The target is the ribosomal processing cysteine protease Prp from a Clostridiaceae bacterium.

Target sequence: MIEVRVSKWGGVCSLVVEGHAGAAPKGRDIVCAAASALVYALDGTLRAFGAVVEGGLSPGRAVIRCGDNDRVRTAFLVAAVGFAQLQASYPQFVRASFEGLSC

Starting nanobody, numbered sequentially along the chain: EVQLVESGGGLVQTGGSLRLSCTASGSISRFYFMGWYRQVPGTQYELVAGIFRSGGTFYEDSVKGRFTISRDNAKNTLYLQMNSLKPEDTGMYYCAGRDDRYNSESWGQGTQVTVSS

A model of the two together, with the target as the first chain:
Amino acid sequence: MIEVRVSKWGGVCSLVVEGHAGAAPKGRDIVCAAASALVYALDGTLRAFGAVVEGGLSPGRAVIRCGDNDRVRTAFLVAAVGFAQLQASYPQFVRASFEGLSC
Amino acid sequence: EVQLVESGGGLVQTGGSLRLSCTASGSISRFYFMGWYRQVPGTQYELVAGIFRSGGTFYEDSVKGRFTISRDNAKNTLYLQMNSLKPEDTGMYYCAGRDDRYNSESWGQGTQVTVSS
């Protein structure tokens, strides 16, 4: 199970992704690959903005946090929509929750 | 639950300085983010300055170069040094923090800052 939390609180946008889908062996898990692509796209987009990105990536846990502005919020919304669609397609492998963002 | 109490507000002339303090009833190292928030009359709270557990800081554009956020984990205290104060800085200032326990947050009761011309 991949657990995803996307939030905007107190002027900070936050993404936390934890766990493993277990949809297939490592290297063939399309659910884990899709989740990773969303995380990397968000991280890369924020860094392309020149934003200060807090958090880190480690096995089984990704944390991305950034001060809110229009561009940052939009990038987090794209990620949130992506994870909502991933949950809709693979509800047995992905659980996503959202706070302070419209999805 | 960690309680936050602000102090150091008051009346000051334009160009003056104030130092706000926010003392916690427990460890502030539990918060991944702490900030000072200002209520502008007729609007919602605005983040004025914030600090992540890692030490990374954030400042609203209107206060950059004038305000400095800092913390002392040993004293469980968050600070806001406010220099070159302007009448537009007038407002109620709140301290808040959010910890790694999902949806857990603490807010102070506020301290008034009034900047006279």
């Amino acid at each position: 199970m991949i657990e995803v939390r996307v939030s905007k609180w107190g002027g900070v946008c936050s993404l936390v992704v934890e766990g493993h889908a277990g949809a297939a062996p490592k290297g063939r898990d399309i659910v884990c690959a899709a989740a990773s692509a969303l995380v990397y796209a968000l991280d890369g987009t924020l860094r392309a903005f020149g934003a200060v990105v807090e958090g880190g990536l480690s096995p089984g846990r990704a944390v991305i946090r950034c001060g809110d502005n229009d561009r940052v919020r939009t990038a987090f919304l794209v990620a949130a929509v992506g994870f909502a669609q991933l949950q809709a397609s693979y509800p047995q492998f992905v659980r996503a929750s959202f706070e302070g963002l419209s999805c | 639950e960690v309680q936050l109490v602000e102090s150091g507000g008051g009346l000051v002339q334009t160009g003056g300085s104030l130092r706000l303090s926010c003392t916690a009833s427990g460890s502030i190292s539990r918060f991944y983010f702490m900030g000072w928030y200002r209520q502008v009359p007729g609007t919602q709270y605005e983040l004025v300055a914030g600090i992540f557990r890692s030490g990374g800081t954030f400042y609203e554009d209107s206060v950059k170069g004038r305000f400095t956020i800092s913390r002392d984990n040993a004293k469980n205290t968050l600070y806001l040094q406010m220099n070159s104060l302007k009448p537009e800085d007038t407002g109620m200032y709140y301290c808040a923090g959010r910890d790694d326990r999902y949806n857990s947050e603490s807010w102070g009761q506020g301290t008034q800052v009034t900047v006279s011309s």

Every structure and outcome here comes from computation, and none has been measured.

The first step is G56W/R98K. The binder's G56, in CDR2, grazes target E54, while R98, in CDR3, rests on target W9 and forms a salt bridge with E99. The pair is expected to hurt badly, and no reliable pose emerges. Lysine keeps the charge, so the bulky tryptophan is the likelier culprit, though the edits aren't tested separately.

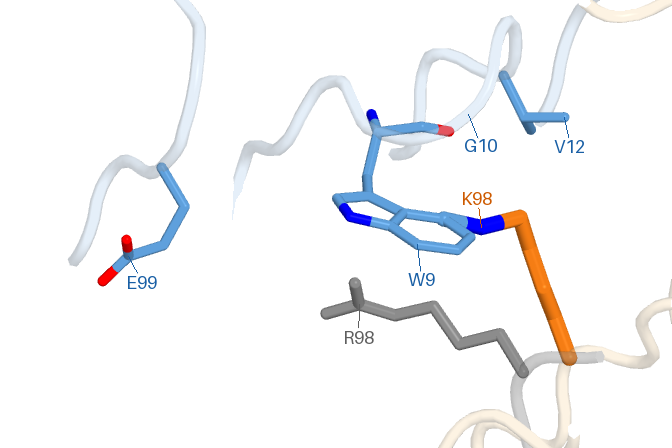
R98K near target W9, G10, V12 and E99, with the old side chain gray, the new one orange and target residues blue. Each close-up shows one of several predicted models, with close polar atoms joined by dashes; a bond that most other predictions lack is treated as absent in the text.

Next is E105D in CDR3, where the glutamate hydrogen-bonds to target W9 and lies against it. This comes out ahead in the prediction and becomes the parent sequence. Aspartate keeps both interactions. Being one carbon shorter, it may hold its carboxylate by the tryptophan with less flexibility to give up.

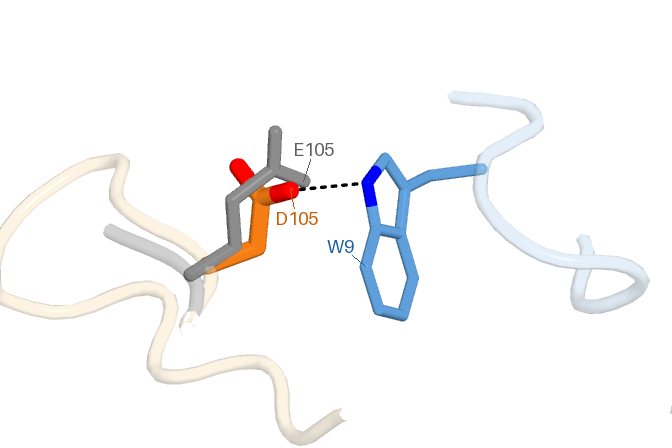
E105D beside target W9.

F52H/G56N/G97W changes two CDRs at once. The binder's F52, in CDR2, sits against target V12, E54 and C66, G56 brushes E54, and G97, in CDR3, skims W9. The variant falls far behind in the prediction, with no dependable placement. Histidine offers valine a less greasy surface, and either glycine may lack room for a side chain.

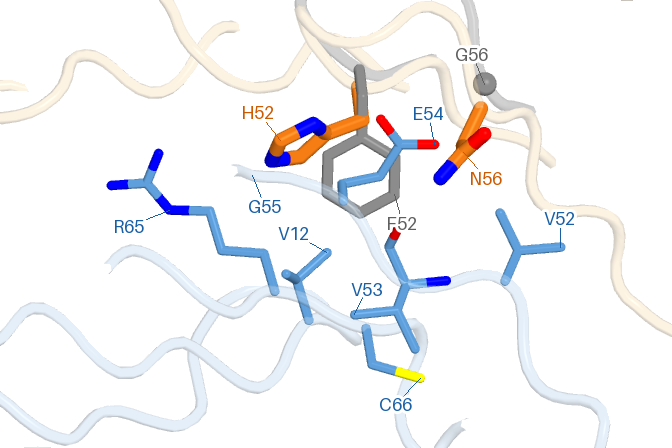
F52H and G56N laid onto the parent's pose, near target V12, E54, R65 and C66.

In S54K/G56S/R98W, the edits replace a CDR2 serine that hydrogen-bonds to target E54, the nearby glycine, and the arginine that meets target W9 and E99. The expected harm is large, and the binding position becomes uncertain. Tryptophan cannot form the salt bridge, and lysine, despite complementing E54 in charge, may be too long for the serine's spot.

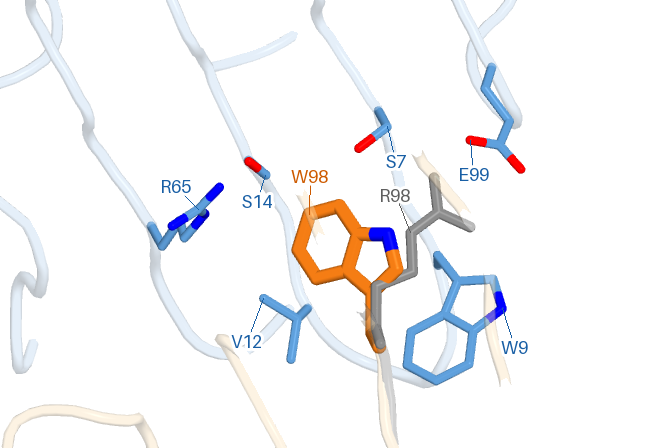
R98W overlaid on the parent's pose, among target W9, V12, R65 and E99.

Y32W swaps aromatics in CDR1, where the tyrosine leans on target R65. The prediction is about level, so the parent sequence stays. The larger ring keeps R65 and also reaches target V12 and S14, but that extra coverage brings no clear benefit here.

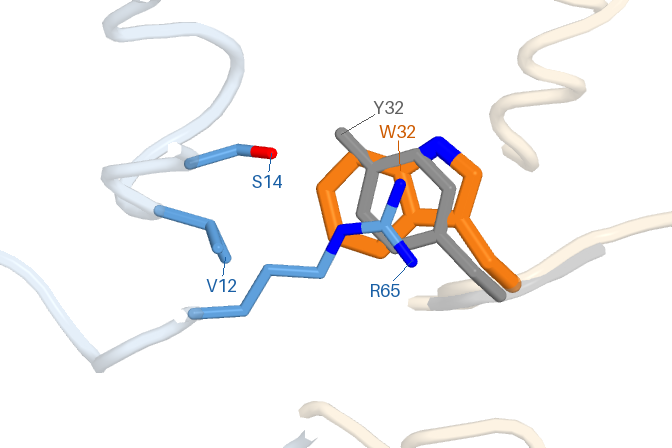
Y32W with target V12, S14 and R65.

S54R/G97R/R98D rearranges charge at the binder's hydrogen bond to target E54, its light touch on W9 and its salt bridge to E99. It is expected to hurt severely, and no convincing complex forms. Aspartate at 98 would face another acid, a plausible source of repulsion, while both new arginines need far more space than the residues they replace.

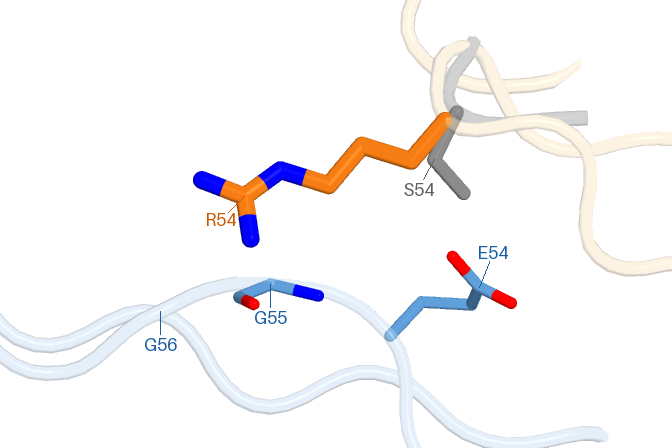
S54R placed on the parent's pose, next to target E54, G55 and G56.

Y32W/F58L/R98K combines two earlier edits with one in CDR2. The binder's Y32 lies on target R65, F58 only just reaches D68, and R98 engages W9 and E99. The set is expected to help, and all three edits enter the parent sequence. W32 again spans target V12, S14 and R65, L58 settles against G67, and K98 preserves the arginine's contacts.

Since Y32W alone was neutral, the gain probably involves the other edits or the combination. Leucine may fit the exposed backbone of a glycine better than a rigid ring does. Lysine's acceptance here also points to G56W as the trouble in the first step.

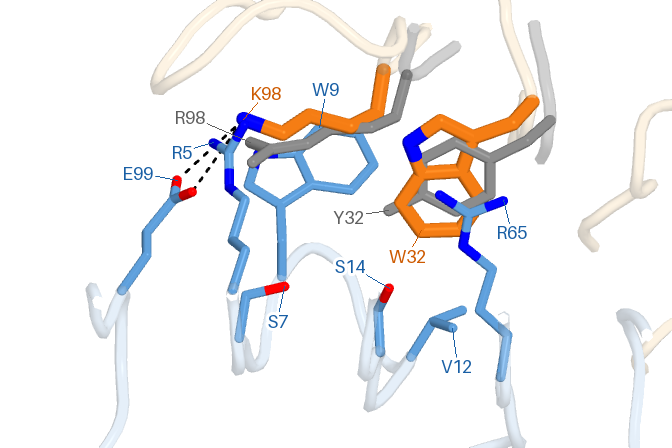
Y32W and R98K, with target residues including W9, V12, S14, R65 and E99.

The next step, F33P/Y102L, replaces a CDR1 ring that covers target V12 and a CDR3 ring that rests on target S97. It lands far behind in the prediction. P33 still touches target V12 and also W9, while L102 makes no lasting contact. Proline could distort CDR1, or the lost aromatic surface could matter, but the contacts alone don't explain so large a drop.

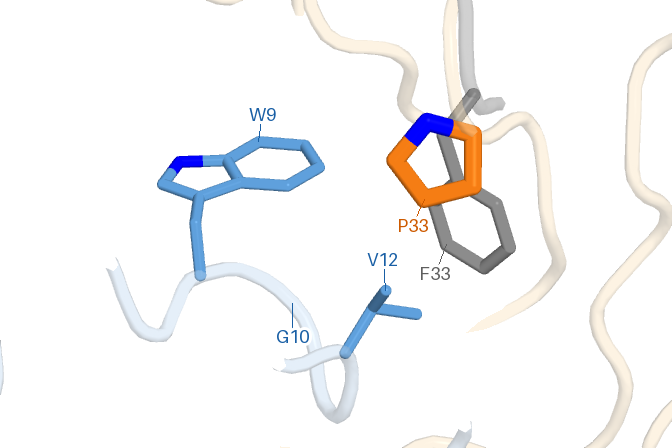
F33P near target W9, G10 and V12.

F52Y/Y102P alters the phenylalanine lying on target V12 and E54, along with that same tyrosine on S97. This pair comes out ahead in the prediction and is carried forward. Y52 keeps the old contacts and adds target R65, plausibly because a hydroxyl-tipped ring suits a patch that is part greasy, part charged. P102 only brushes target E99.

Neither edit can take sole credit. Still, the contact with target S97 looks dispensable, which shifts suspicion for the previous step toward F33P.

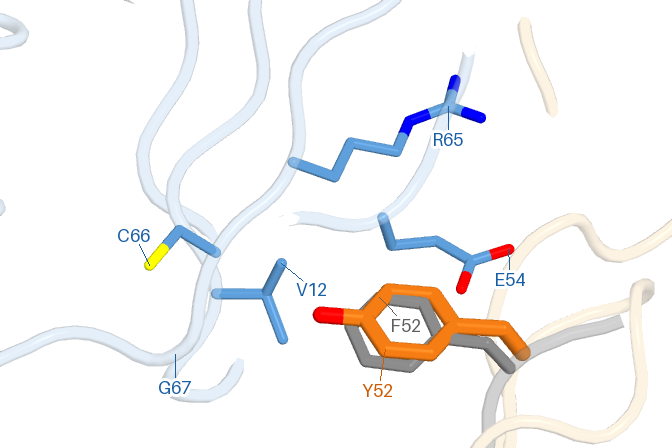
F52Y among target V12, E54, R65, C66 and G67.

S54F/L58Y/G97T enlarges the binder's serine bonded to target E54, its leucine on G67 and its glycine by W9. This is expected to hurt greatly, and the nanobody has no well-defined position. Phenylalanine cannot supply the serine's hydrogen bond, and any of the three could crowd the interface.

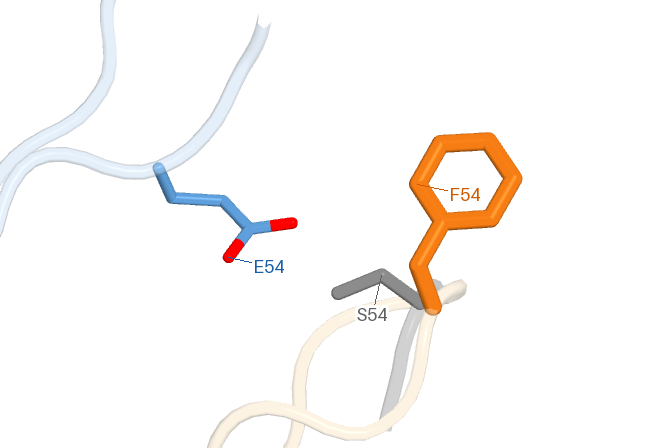
S54F superimposed on the parent's pose, beside target E54.

Then comes Y52H/K98F/N103H. The binder's Y52 covers target V12, E54 and R65, K98 meets W9 and E99, and N103, in CDR3, makes a backbone hydrogen bond with E99. The prediction puts the variant well behind, without a trustworthy pose. Losing the positive charge opposite E99 is one likely cost, and the smaller ring at 52 may be another.

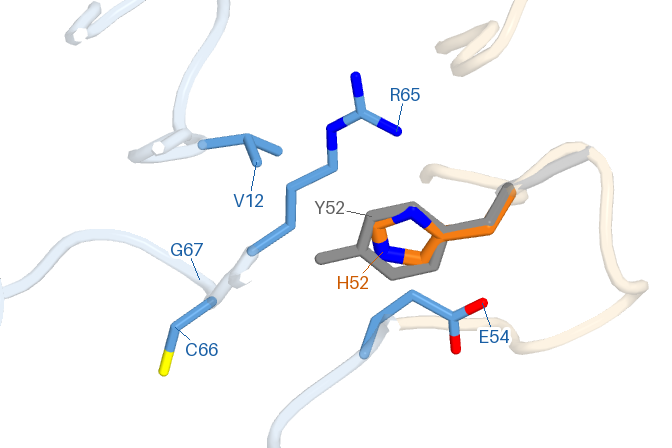
Y52H set onto the parent's pose, with target V12, E54, R65, C66 and G67.

W32M/N103H changes the tryptophan spread over target V12, S14 and R65, plus the asparagine bonded to E99. A large loss is expected, and the docking is unresolved. Methionine lacks a flat face for the arginine. Histidine could in principle keep a backbone bond, but may change the loop shape that presents it.

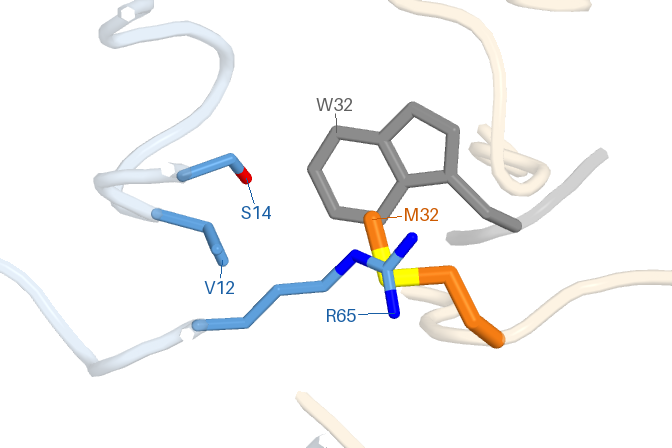
W32M near target V12, S14 and R65.

With Y52K/G97V, the edits fall on the tyrosine against target V12, E54 and R65 and the glycine next to W9. The pair trails by a wide margin in the prediction, leaving no credible pose. Lysine gives up the ring and brings positive charge near target R65, while branched valine may not fit beside W9.

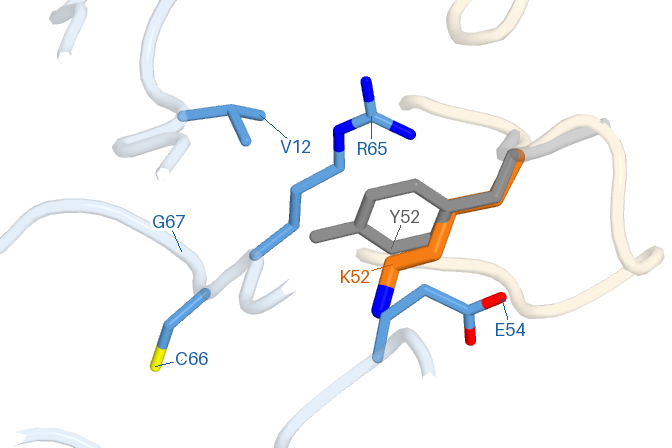
Y52K laid onto the parent's pose, among target V12, E54, R65, C66 and G67.

D100L/N103H edits two CDR3 residues, the aspartate that salt-bridges target R65 and the asparagine bonded to E99. It is expected to hurt heavily, and no firm binding arrangement appears. Leucine would leave the arginine without this charge partner. However, N103H has now appeared in three steep losses and could be responsible itself.

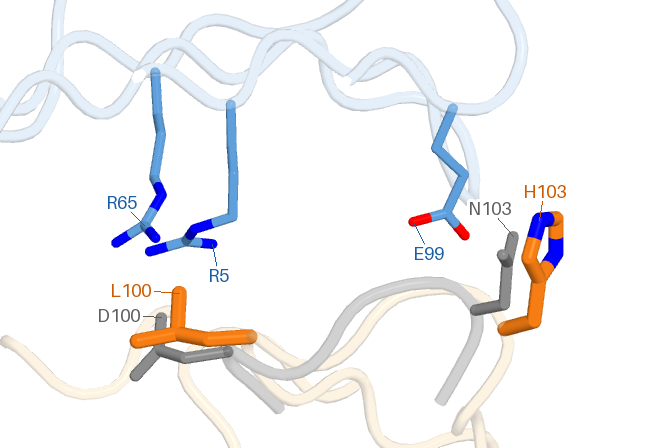
D100L and N103H overlaid on the parent's pose, near target R5, R65 and E99.

W32D puts an acid in place of the ring covering target V12, S14 and R65. It comes out behind in the prediction. D32 stays against R65 and gains a salt bridge to it, but lets go of V12 and S14. Elsewhere, the binder's framework L47 picks up target G11, while F33 loses its contact with target W9 and D105 loses its hydrogen bond there. The nanobody seems to shift, suggesting that an aromatic ring seats it better than an added charge pair does.

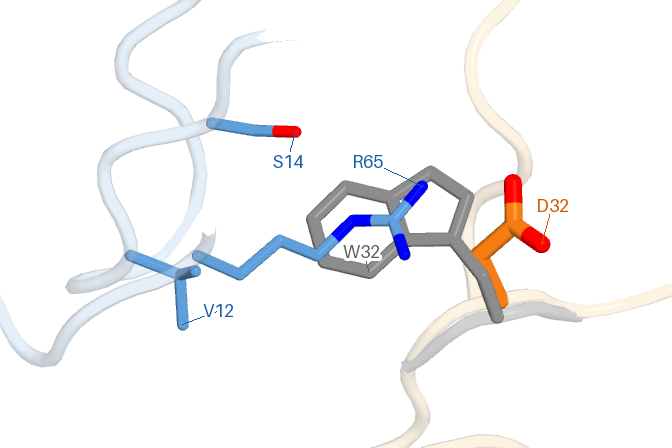
W32D with target V12, S14 and R65.

K98Y replaces the lysine that lies along target W9 and pairs with E99. This single edit is expected to hurt badly, and a reliable pose is lost. Tyrosine might seem a good partner for tryptophan, but it is wider than lysine and uncharged. Together with the earlier variants carrying W, D or F here, this suggests that position 98 needs a slender, positive side chain.

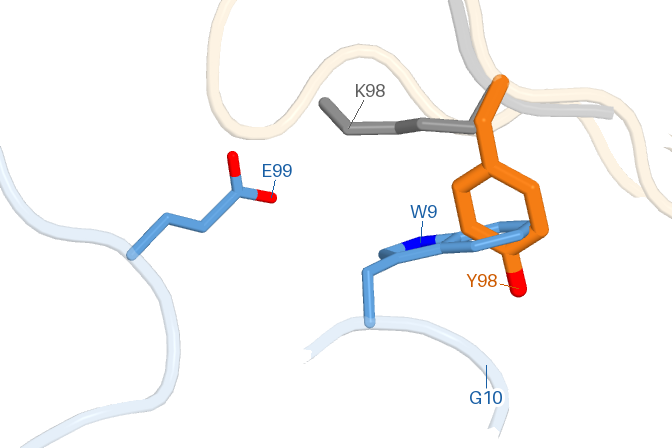
K98Y placed on the parent's pose, near target W9, G10 and E99.

The best design overall carries Y32W/F52Y/F58L/R98K/Y102P/E105D. It comes out far ahead of the start in the prediction, with a confidently modelled interface.

Final sequence: EVQLVESGGGLVQTGGSLRLSCTASGSISRFWFMGWYRQVPGTQYELVAGIYRSGGTLYEDSVKGRFTISRDNAKNTLYLQMNSLKPEDTGMYYCAGKDDRPNSDSWGQGTQVTVSS

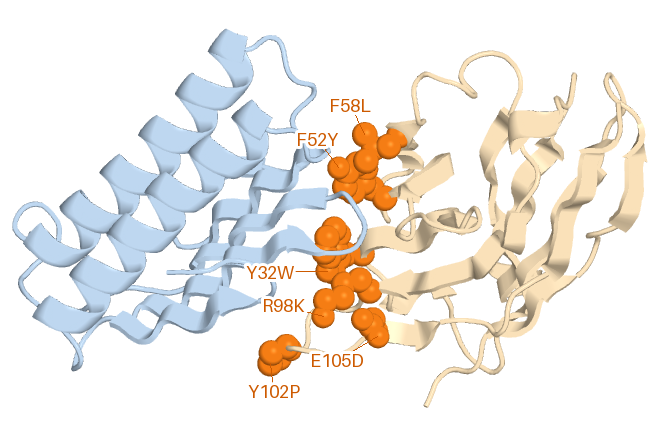
The whole final complex, with the target pale blue, the binder pale orange and side chains that differ from the start as orange spheres.

The predictions favor a binder that surrounds target W9 and covers neighboring V12. Binder F33, A96, K98, D105 and framework W107 gather around the tryptophan, with aspartate preferred to glutamate at 105, while framework Y37 hydrogen-bonds to the backbone of target G10. Aromatics at binder positions 32, 33 and 52 cover V12, with W32 and Y52 extending to R65, and L58 rests on target G67.

Around that core, the favored designs match the target's polar groups: lysine or arginine at 98 for E99, aspartate at 100 for R65, serine at 54 for E54, and N103 for a backbone bond with E99. The clearest things to avoid are an aromatic at 98 and an acid at 32. Proline at 33, histidine at 103, histidine or lysine at 52, and larger residues at 54, 56 or 97 also look unfavorable, though each was tried only alongside other edits.